The target is a response regulator from Filimonas: MDTAHSEKKRILIIEDDTDECDLMAEHFSRYFRISGFVDNYDELMHLIQPEQPPQLILTSLNLPRKNGLEILQELKSNKNLQQIPVIIMSVSFPDFLKTQAMQMGASACVDKPELYSNYATFCKDIYNLTMQ

The starting binder is a nanobody, numbered sequentially rather than by an antibody scheme: QVQLVESGGGLVQAGGSLRLSCAASGSISSFHSMGWYRQAPGKQRELVAVIKSDGRTRYADSVEGRSTISSDNAKNTVYLQLSSLKPEDTAVYYCNAQAISRLSPRVRLLYWGQGTQVTVSS

Predicted starting complex, target first:
């Protein structure tokens, strides 16, 4: 399924690993319009524009200061942002944390691939989740 | 605010060459990378080439050996030279920049141009 650049959903990504950001930029840009990468919640708040909010937020689970669950809680507690879908990603994502995240309002919890060569498939799978 | 303006697109015969340019303007502190994507009719957007601020480059398999990405950092401009053009290179070409935010060196802001049409006739 192909979409024109102007029709792609706008996304923000919270990720602190530079190499993973490069892989995500390459492969997610097939399906989404990435507005930016940030490595923490405070910088995420600086990027969100009220006139053109993101249509999806992707966050890694393991982040310095506030982790992905804490970020999810902050977003879902904010009346102006709680409608934005949030997907949490992690290399190691225990089932009890996935269950907790879903109860807190995450739209999905996904395992990051162990191999960088699998990032094309990973990004396509996330896109397919957003089509449901 | 960064604005990206592409130029150099147009109609070219198969086997020909074209040079695309992308000039960045606005409040620019530095770039992580600049590059080119393209979207052909009925296809998903794909990477064509990217150049990082340290000079490292990456090319899509479909253009490797027939394309060269380069930058002029003094002008905040990236160039894509395409040669041995084929009809399947027909697409809208989009400039992309990943700028390092003035707020934090760990924040990347992504900017896109409006696109420039390249049409390769047989």
């Amino acid at each position: 399924m192909d979409t024109a650049h102007s029709e792609k959903k706008r996304i923000l990504i919270i990720e602190d690993d530079t190499d993973e950001c490069d892989l995500m930029a390459e492969h997610f840009s097939r399906y989404f319009r990435i507005s930016g990468f940030v490595d923490n919640y405070d910088e995420l708040m600086h990027l969100i524009q009220p006139e053109q909010p993101p249509q999806l937020i992707l966050t890694s689970l393991n982040l310095p200061r506030k982790n992905g669950l804490e970020i999810l809680q902050e977003l879902k507690s904010n009346k102006n942002l709680q409608q934005i879908p949030v997907i949490i990603m992690s290399v190691s994502f225990p089932d009890f944390l996935k269950t907790q995240a879903m109860q807190m309002g995450a739209s999905a919890c996904v395992d990051k691939p162990e191999l960088y060569s699998n990032y094309a498939t990973f990004c396509k799978d996330i896109y397919n989740l957003t089509m449901q | 605010q960064v604005q990206l303006v592409e130029s150099g697109g147009g109609l070219v015969q198969a086997g020909g060459s074209l040079r695309l340019s992308c000039a960045a303007s606005g409040s620019i502190s530095s770039f992580h990378s600049m590059g080119w994507y393209r979207q052909a009719p009925g296809k998903q957007r794909e990477l064509v080439a990217v150049i990082k601020s340290d000079g490292r480059t990456r090319y899509a398999d479909s253009v490797e050996g027939r394309s060269t990405i380069s930058s002029d950092n003094a002008k905040n401009t990236v160039y894509l030279q395409l040669s041995s053009l084929k009809p399947e290179d027909t697409a809208v070409y989009y400039c992309n920049a990943q700028a390092i935010s003035r707020l934090s060196p760990r924040v990347r802001l992504l900017y896109w141009g409006q696109g420039t049409q390249v049409t390769v006739s047989s």

All structures and binding effects here are model predictions, so experiments might show otherwise.

## R106I

The binder's Arg106, in CDR3, forms a salt bridge with the target's Asp39. If we introduce R106I, does predicted binding go down?

Yes, it drops, and the start remains the parent, the best design so far. Ile106 still touches Asp39, but a bulky nonpolar group probably makes a poor neighbour for an acid.

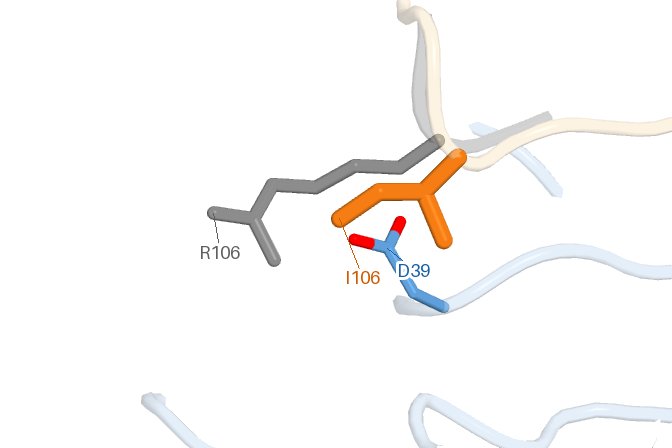
R106I beside Asp39, with the old side chain gray, the new one orange and the target blue. Here and below, any dashes link polar atoms that lie close in one sampled model; the discussion ignores those that don't recur across predictions.

## S33A

The binder's Ser33, in CDR1, has no lasting contact with the target. Does S33A leave the target more firmly bound than the parent does?

Yes, more firmly in the model, and S33A is kept. Ala33 makes no lasting contact either, but the binder's Arg58 now rests against target Glu26, suggesting an indirect effect.

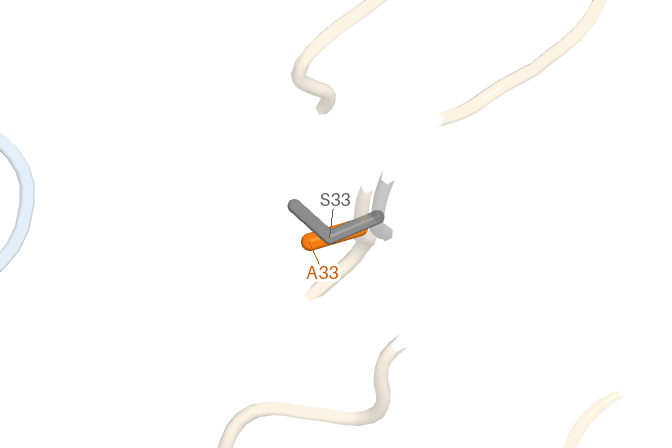
S33A, with no target residue near enough to draw.

## R108T

In CDR3, Arg108 forms a salt bridge with target Asp22, hydrogen-bonds to Thr18's backbone, and lies against Phe37, pairing backbones with it. Will R108T let the binder engage more strongly?

No, predicted binding is far weaker, and the parent stays. No reliable pose emerges. Threonine is short and uncharged, so it presumably cannot replace arginine's reach to Asp22.

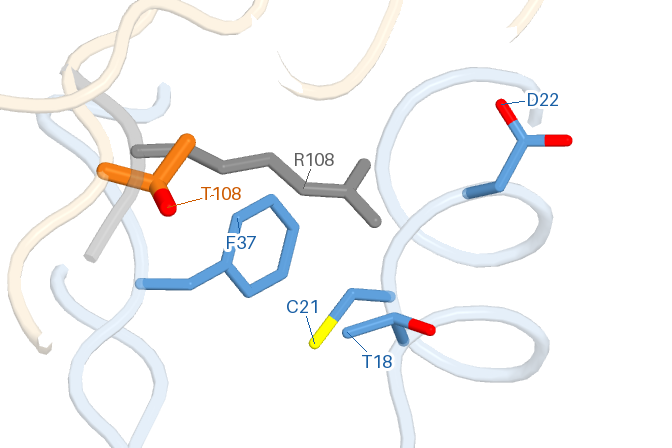
R108T with target Thr18, Cys21, Asp22 and Phe37.

## R58Y, L103N and S104A

Arg58 in CDR2 forms a salt bridge with target Glu26. In CDR3, Leu103 touches target His46 and Ser104 hydrogen-bonds to Glu43. Do R58Y, L103N and S104A together weaken or strengthen the association?

They greatly weaken the modelled association and are discarded. Tyr58 and Asn103 lack stable contacts, and Ala104 only grazes Glu43. The lost polar bonds probably matter, but this design cannot apportion the blame.

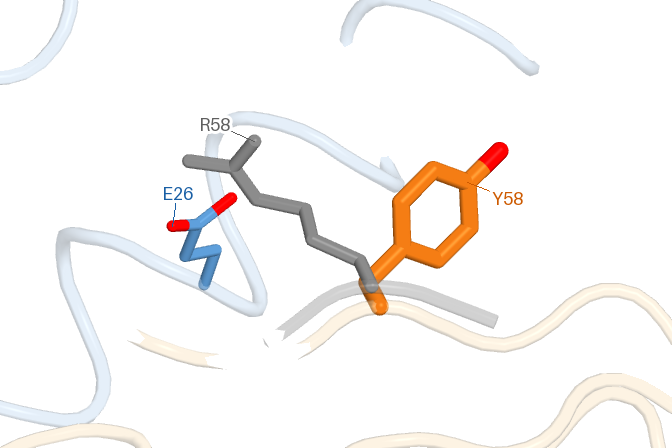
R58Y beside target Glu26.

## H32Y

His32 in CDR1 hydrogen-bonds to Asp22 on a target helix. Does H32Y leave binding unchanged?

No, predicted binding goes up, and this design becomes the parent. Tyr32 keeps the hydrogen bond and also lies against target Thr18 and Asp22. Its larger ring plausibly covers more surface while still offering the acid a donor.

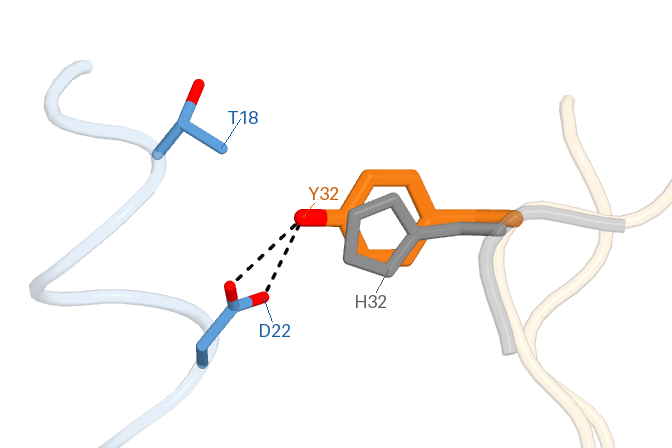
H32Y with target Thr18 and Asp22.

## L110R

Leu110 in CDR3 nestles against target Ile34 and Phe37 and pairs backbones with Ser35. If we introduce L110R, does binding go down?

Yes, it is predicted to fall sharply, so Leu110 stays. The binder cannot be placed with confidence, probably because a long, charged side chain is ill suited to this hydrophobic patch.

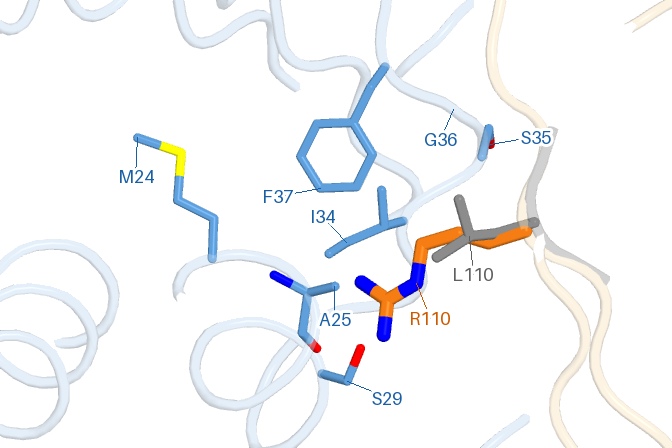
L110R laid onto the earlier design's pose, near target Ile34, Ser35 and Phe37.

## Y32D

The binder's Tyr32 touches target Thr18 and hydrogen-bonds to Asp22. Would you expect Y32D to hold the target more firmly than the parent does?

No, the computed hold is far weaker, and Tyr32 remains. The pose is uncertain, but aspartate would remove the ring and its donor while setting a negative charge beside Asp22, which likely repels it.

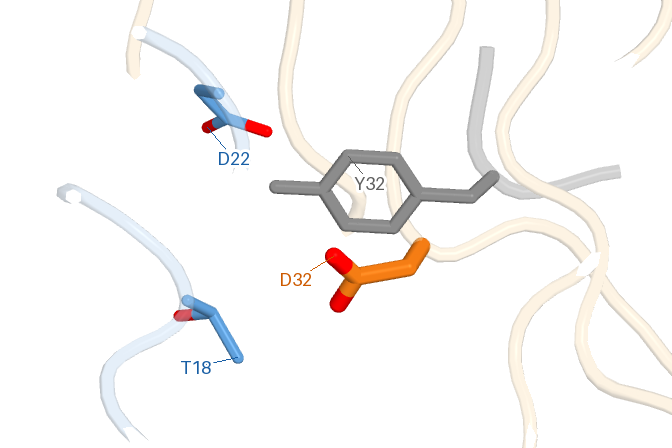
Y32D with target Thr18 and Asp22.

## K52H and R58Y

In CDR2, Lys52 and Arg58 form salt bridges with target Asp22 and Glu26, respectively. Will K52H with R58Y let the binder engage more strongly?

No, far less strongly in the prediction, and neither is kept. There is no dependable pose to inspect. Both replacements are largely neutral, so the acidic helix probably loses its CDR2 charge partners.

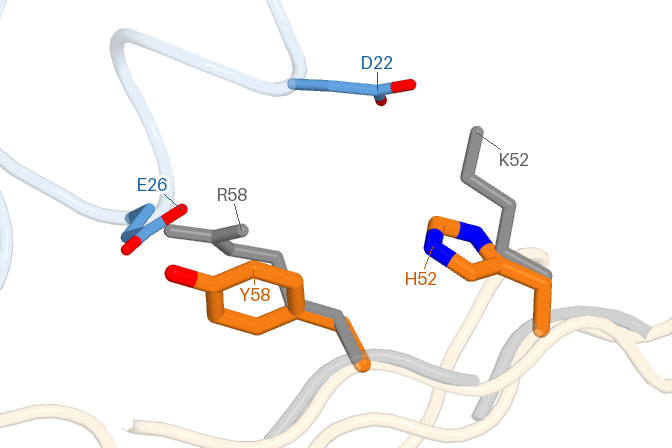
K52H and R58Y laid onto the earlier design's pose, with target Asp22 and Glu26.

## R58Y

The binder's Arg58 both leans on target Glu26 and pairs with its charge. Does R58Y alone weaken or strengthen the association?

It greatly weakens the predicted association, and the parent stands. Tyr58 still touches Glu26, and binder Ser104 gains a hydrogen bond to target Glu43, but the salt bridge is gone. Contact alone apparently cannot substitute for charge here.

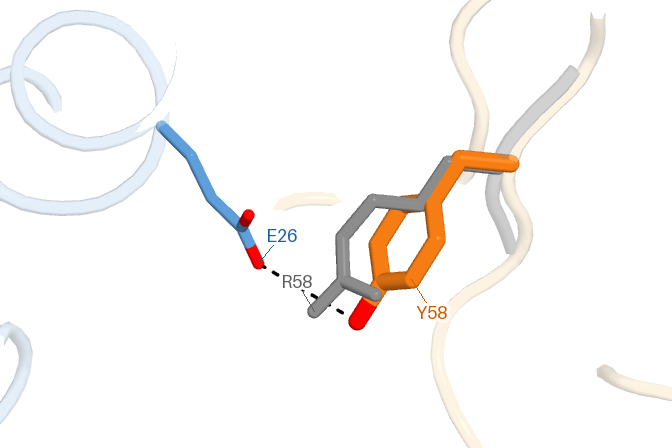
R58Y next to target Glu26.

## F31I and R106G

Phe31 in CDR1 has no persistent target contact, while Arg106 in CDR3 pairs with target Asp39. Do F31I and R106G leave binding unchanged?

No, modelled binding rises, and both are carried forward. Ile31 remains unengaged, Gly106 only brushes target Phe37, Val38 and Asp39, and binder Arg108 loses its hydrogen bond to Thr18. These contacts do not explain the gain, and neither replacement can be credited alone, but the Asp39 salt bridge appears dispensable.

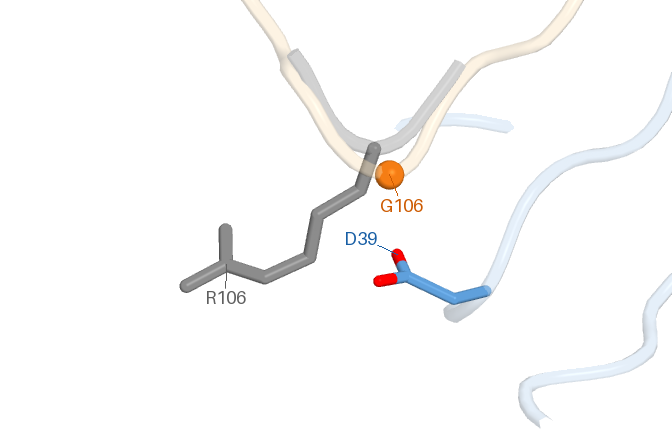
R106G beside target Asp39.

## Y32H, R58T and G106F

The binder's Tyr32 hydrogen-bonds to target Asp22, its Arg58 pairs with Glu26, and its Gly106 skims Phe37 through Asp39. If we introduce Y32H, R58T and G106F, does binding go down?

Yes, steeply in the model, so all are dropped. His32 keeps the hydrogen bond, Thr58 hardly reaches Glu26, and Phe106 meets Asp39. Binder Arg45 also loses its bond to target Phe32's backbone. Losing Arg58's charge is a likely contributor, though it is not isolated here.

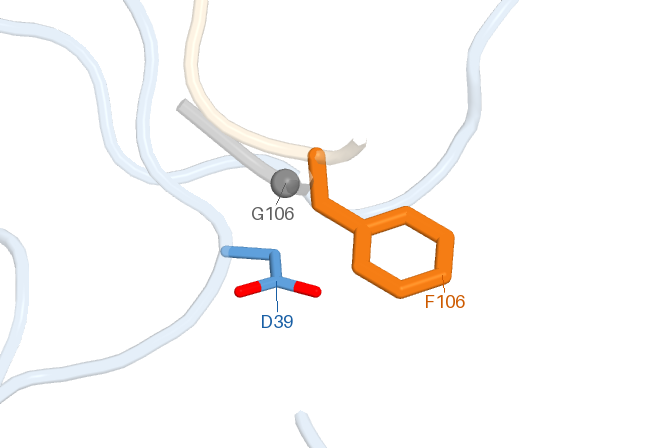
G106F beside target Asp39.

## L103D

In the current parent, Leu103 of CDR3 makes no regular contact with the target. Does L103D leave the target more firmly bound?

No, predicted binding is about as firm, and the parent is retained. Asp103 also finds no partner, which may be why the added charge matters little.

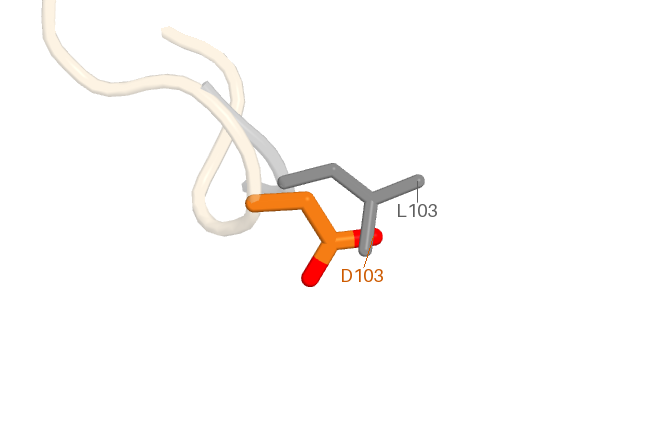
L103D, with no target residue close enough to show.

## A99V, S101P and L103D

Ala99, Ser101 and Leu103 all sit in CDR3 without sustained target contacts. Will A99V, S101P and L103D let the binder engage more strongly?

Yes, more strongly by prediction, and all three enter the parent. None gains a contact, but the binder's framework residues Lys43 and Gln44 form new hydrogen bonds with target Asp2. Since L103D alone did little, valine or proline may help by restricting the loop's shape, though their roles are not separated.

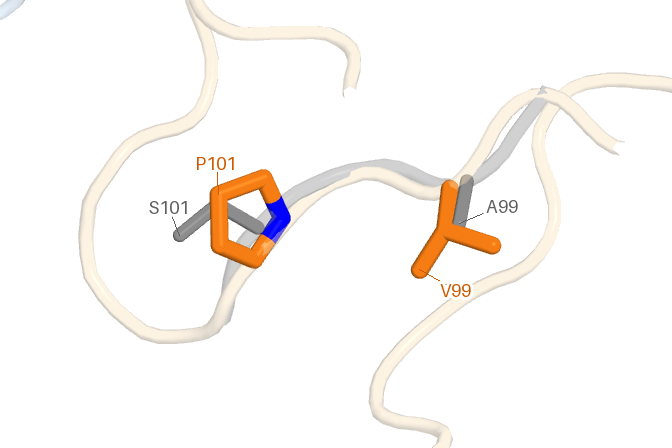
A99V and S101P, with no target residue within drawing range.

## V107K and L109I

In CDR3, Val107 rests against target Val38 and Glu43, and Leu109 against Leu47. Do V107K and L109I weaken or strengthen the association?

They weaken the computed association and are not kept. Lys107 retains Val38 and adds a salt bridge to Glu43, while Ile109 still meets Leu47, so the contacts do not explain the loss. Partly burying a charge or changing the branching could be costly.

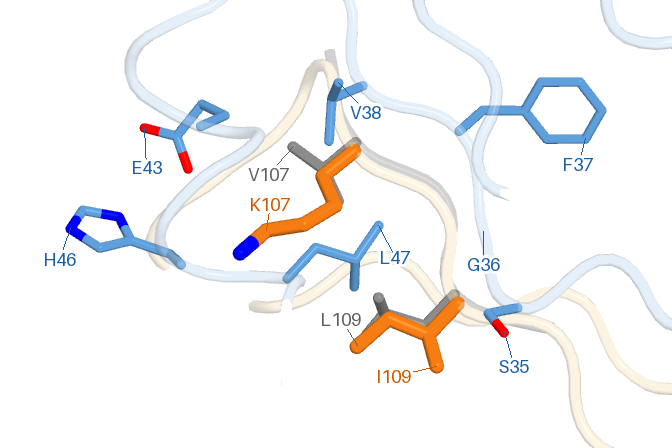
V107K and L109I, with target residues including Val38, Glu43 and Leu47.

## Y32W, L109N and L110G

The binder's Tyr32 bonds to target Asp22, its Leu109 touches Leu47, and its Leu110 covers Ile34 and Phe37. Do Y32W, L109N and L110G leave binding unchanged?

No, predicted binding falls a long way, and the parent stays. The model settles on no trustworthy pose. Removing both leucines probably strips away hydrophobic packing, although tryptophan's bulk could also interfere.

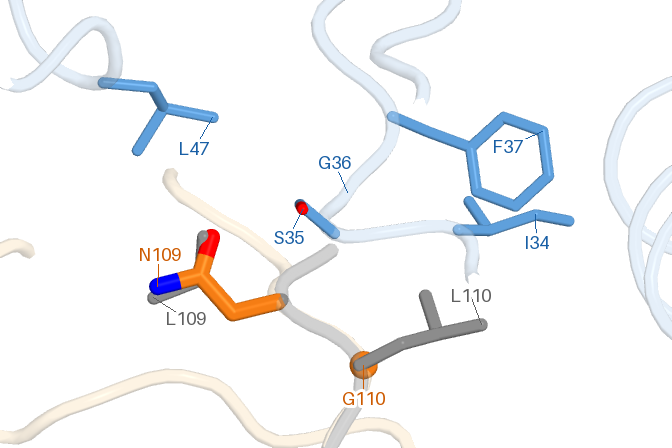
L110G and L109N laid onto the earlier design's pose, near target Ile34, Phe37 and Leu47.

## Q98V and G106F

In CDR3, Gln98 lightly touches target Ala25, and Gly106 grazes Phe37 through Asp39. If we introduce Q98V and G106F, does binding go down?

Yes, it is expected to drop heavily, and neither is adopted. The pose is too uncertain to give contacts. Every design with a bulky nonpolar residue at 106 fares worse, suggesting a poor fit, but Q98V may also contribute.

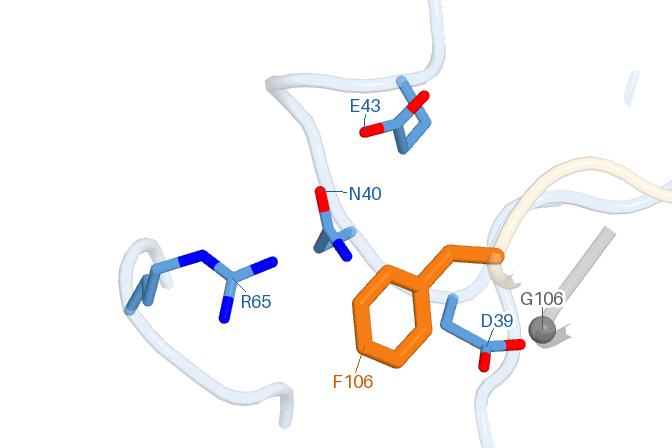
G106F with target Asp39, Asn40, Glu43 and Arg65.

## The final design and the target's preferences

The best design carries F31I, H32Y, S33A, A99V, S101P, L103D and R106G. It is predicted to bind far better than the start, with a confidently modelled interface.

Its sequence is: QVQLVESGGGLVQAGGSLRLSCAASGSISSIYAMGWYRQAPGKQRELVAVIKSDGRTRYADSVEGRSTISSDNAKNTVYLQLSSLKPEDTAVYYCNAQVIPRDSPGVRLLYWGQGTQVTVSS

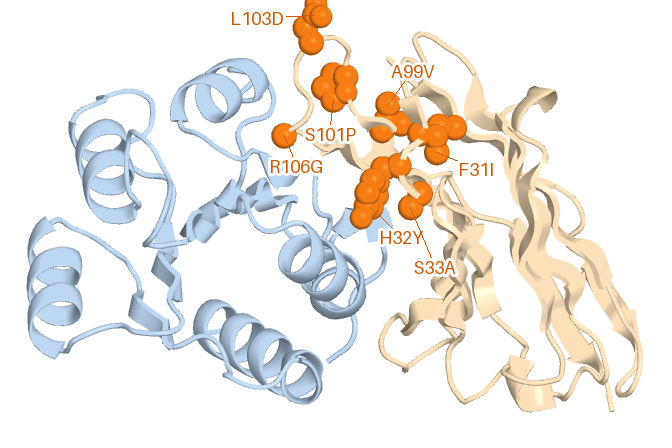
The final complex, with the target pale blue, the binder pale orange and side chains that differ from the start as orange spheres.

The predictions favor positive charge facing the target's acidic helix: binder Lys52 and Arg108 at Asp22, and Arg58 at Glu26, with Tyr32 offering Asp22 a ring and a hydrogen bond. They also favor nonpolar Val107, Leu109 and Leu110 against target Val38, Leu47, Ile34 and Phe37, alongside CDR3's backbone pairing. The binder's framework, including Tyr37, Gln44, Arg45 and Trp112, supplies further contacts, though no replacement tests them.

The predictions argue against removing Arg58 or Arg108, placing an acid at 32 or arginine at 110, and putting hydrophobic bulk at 106, where glycine is accepted. They also favor exploring loop positions that do not touch the target, as Ala33 shows.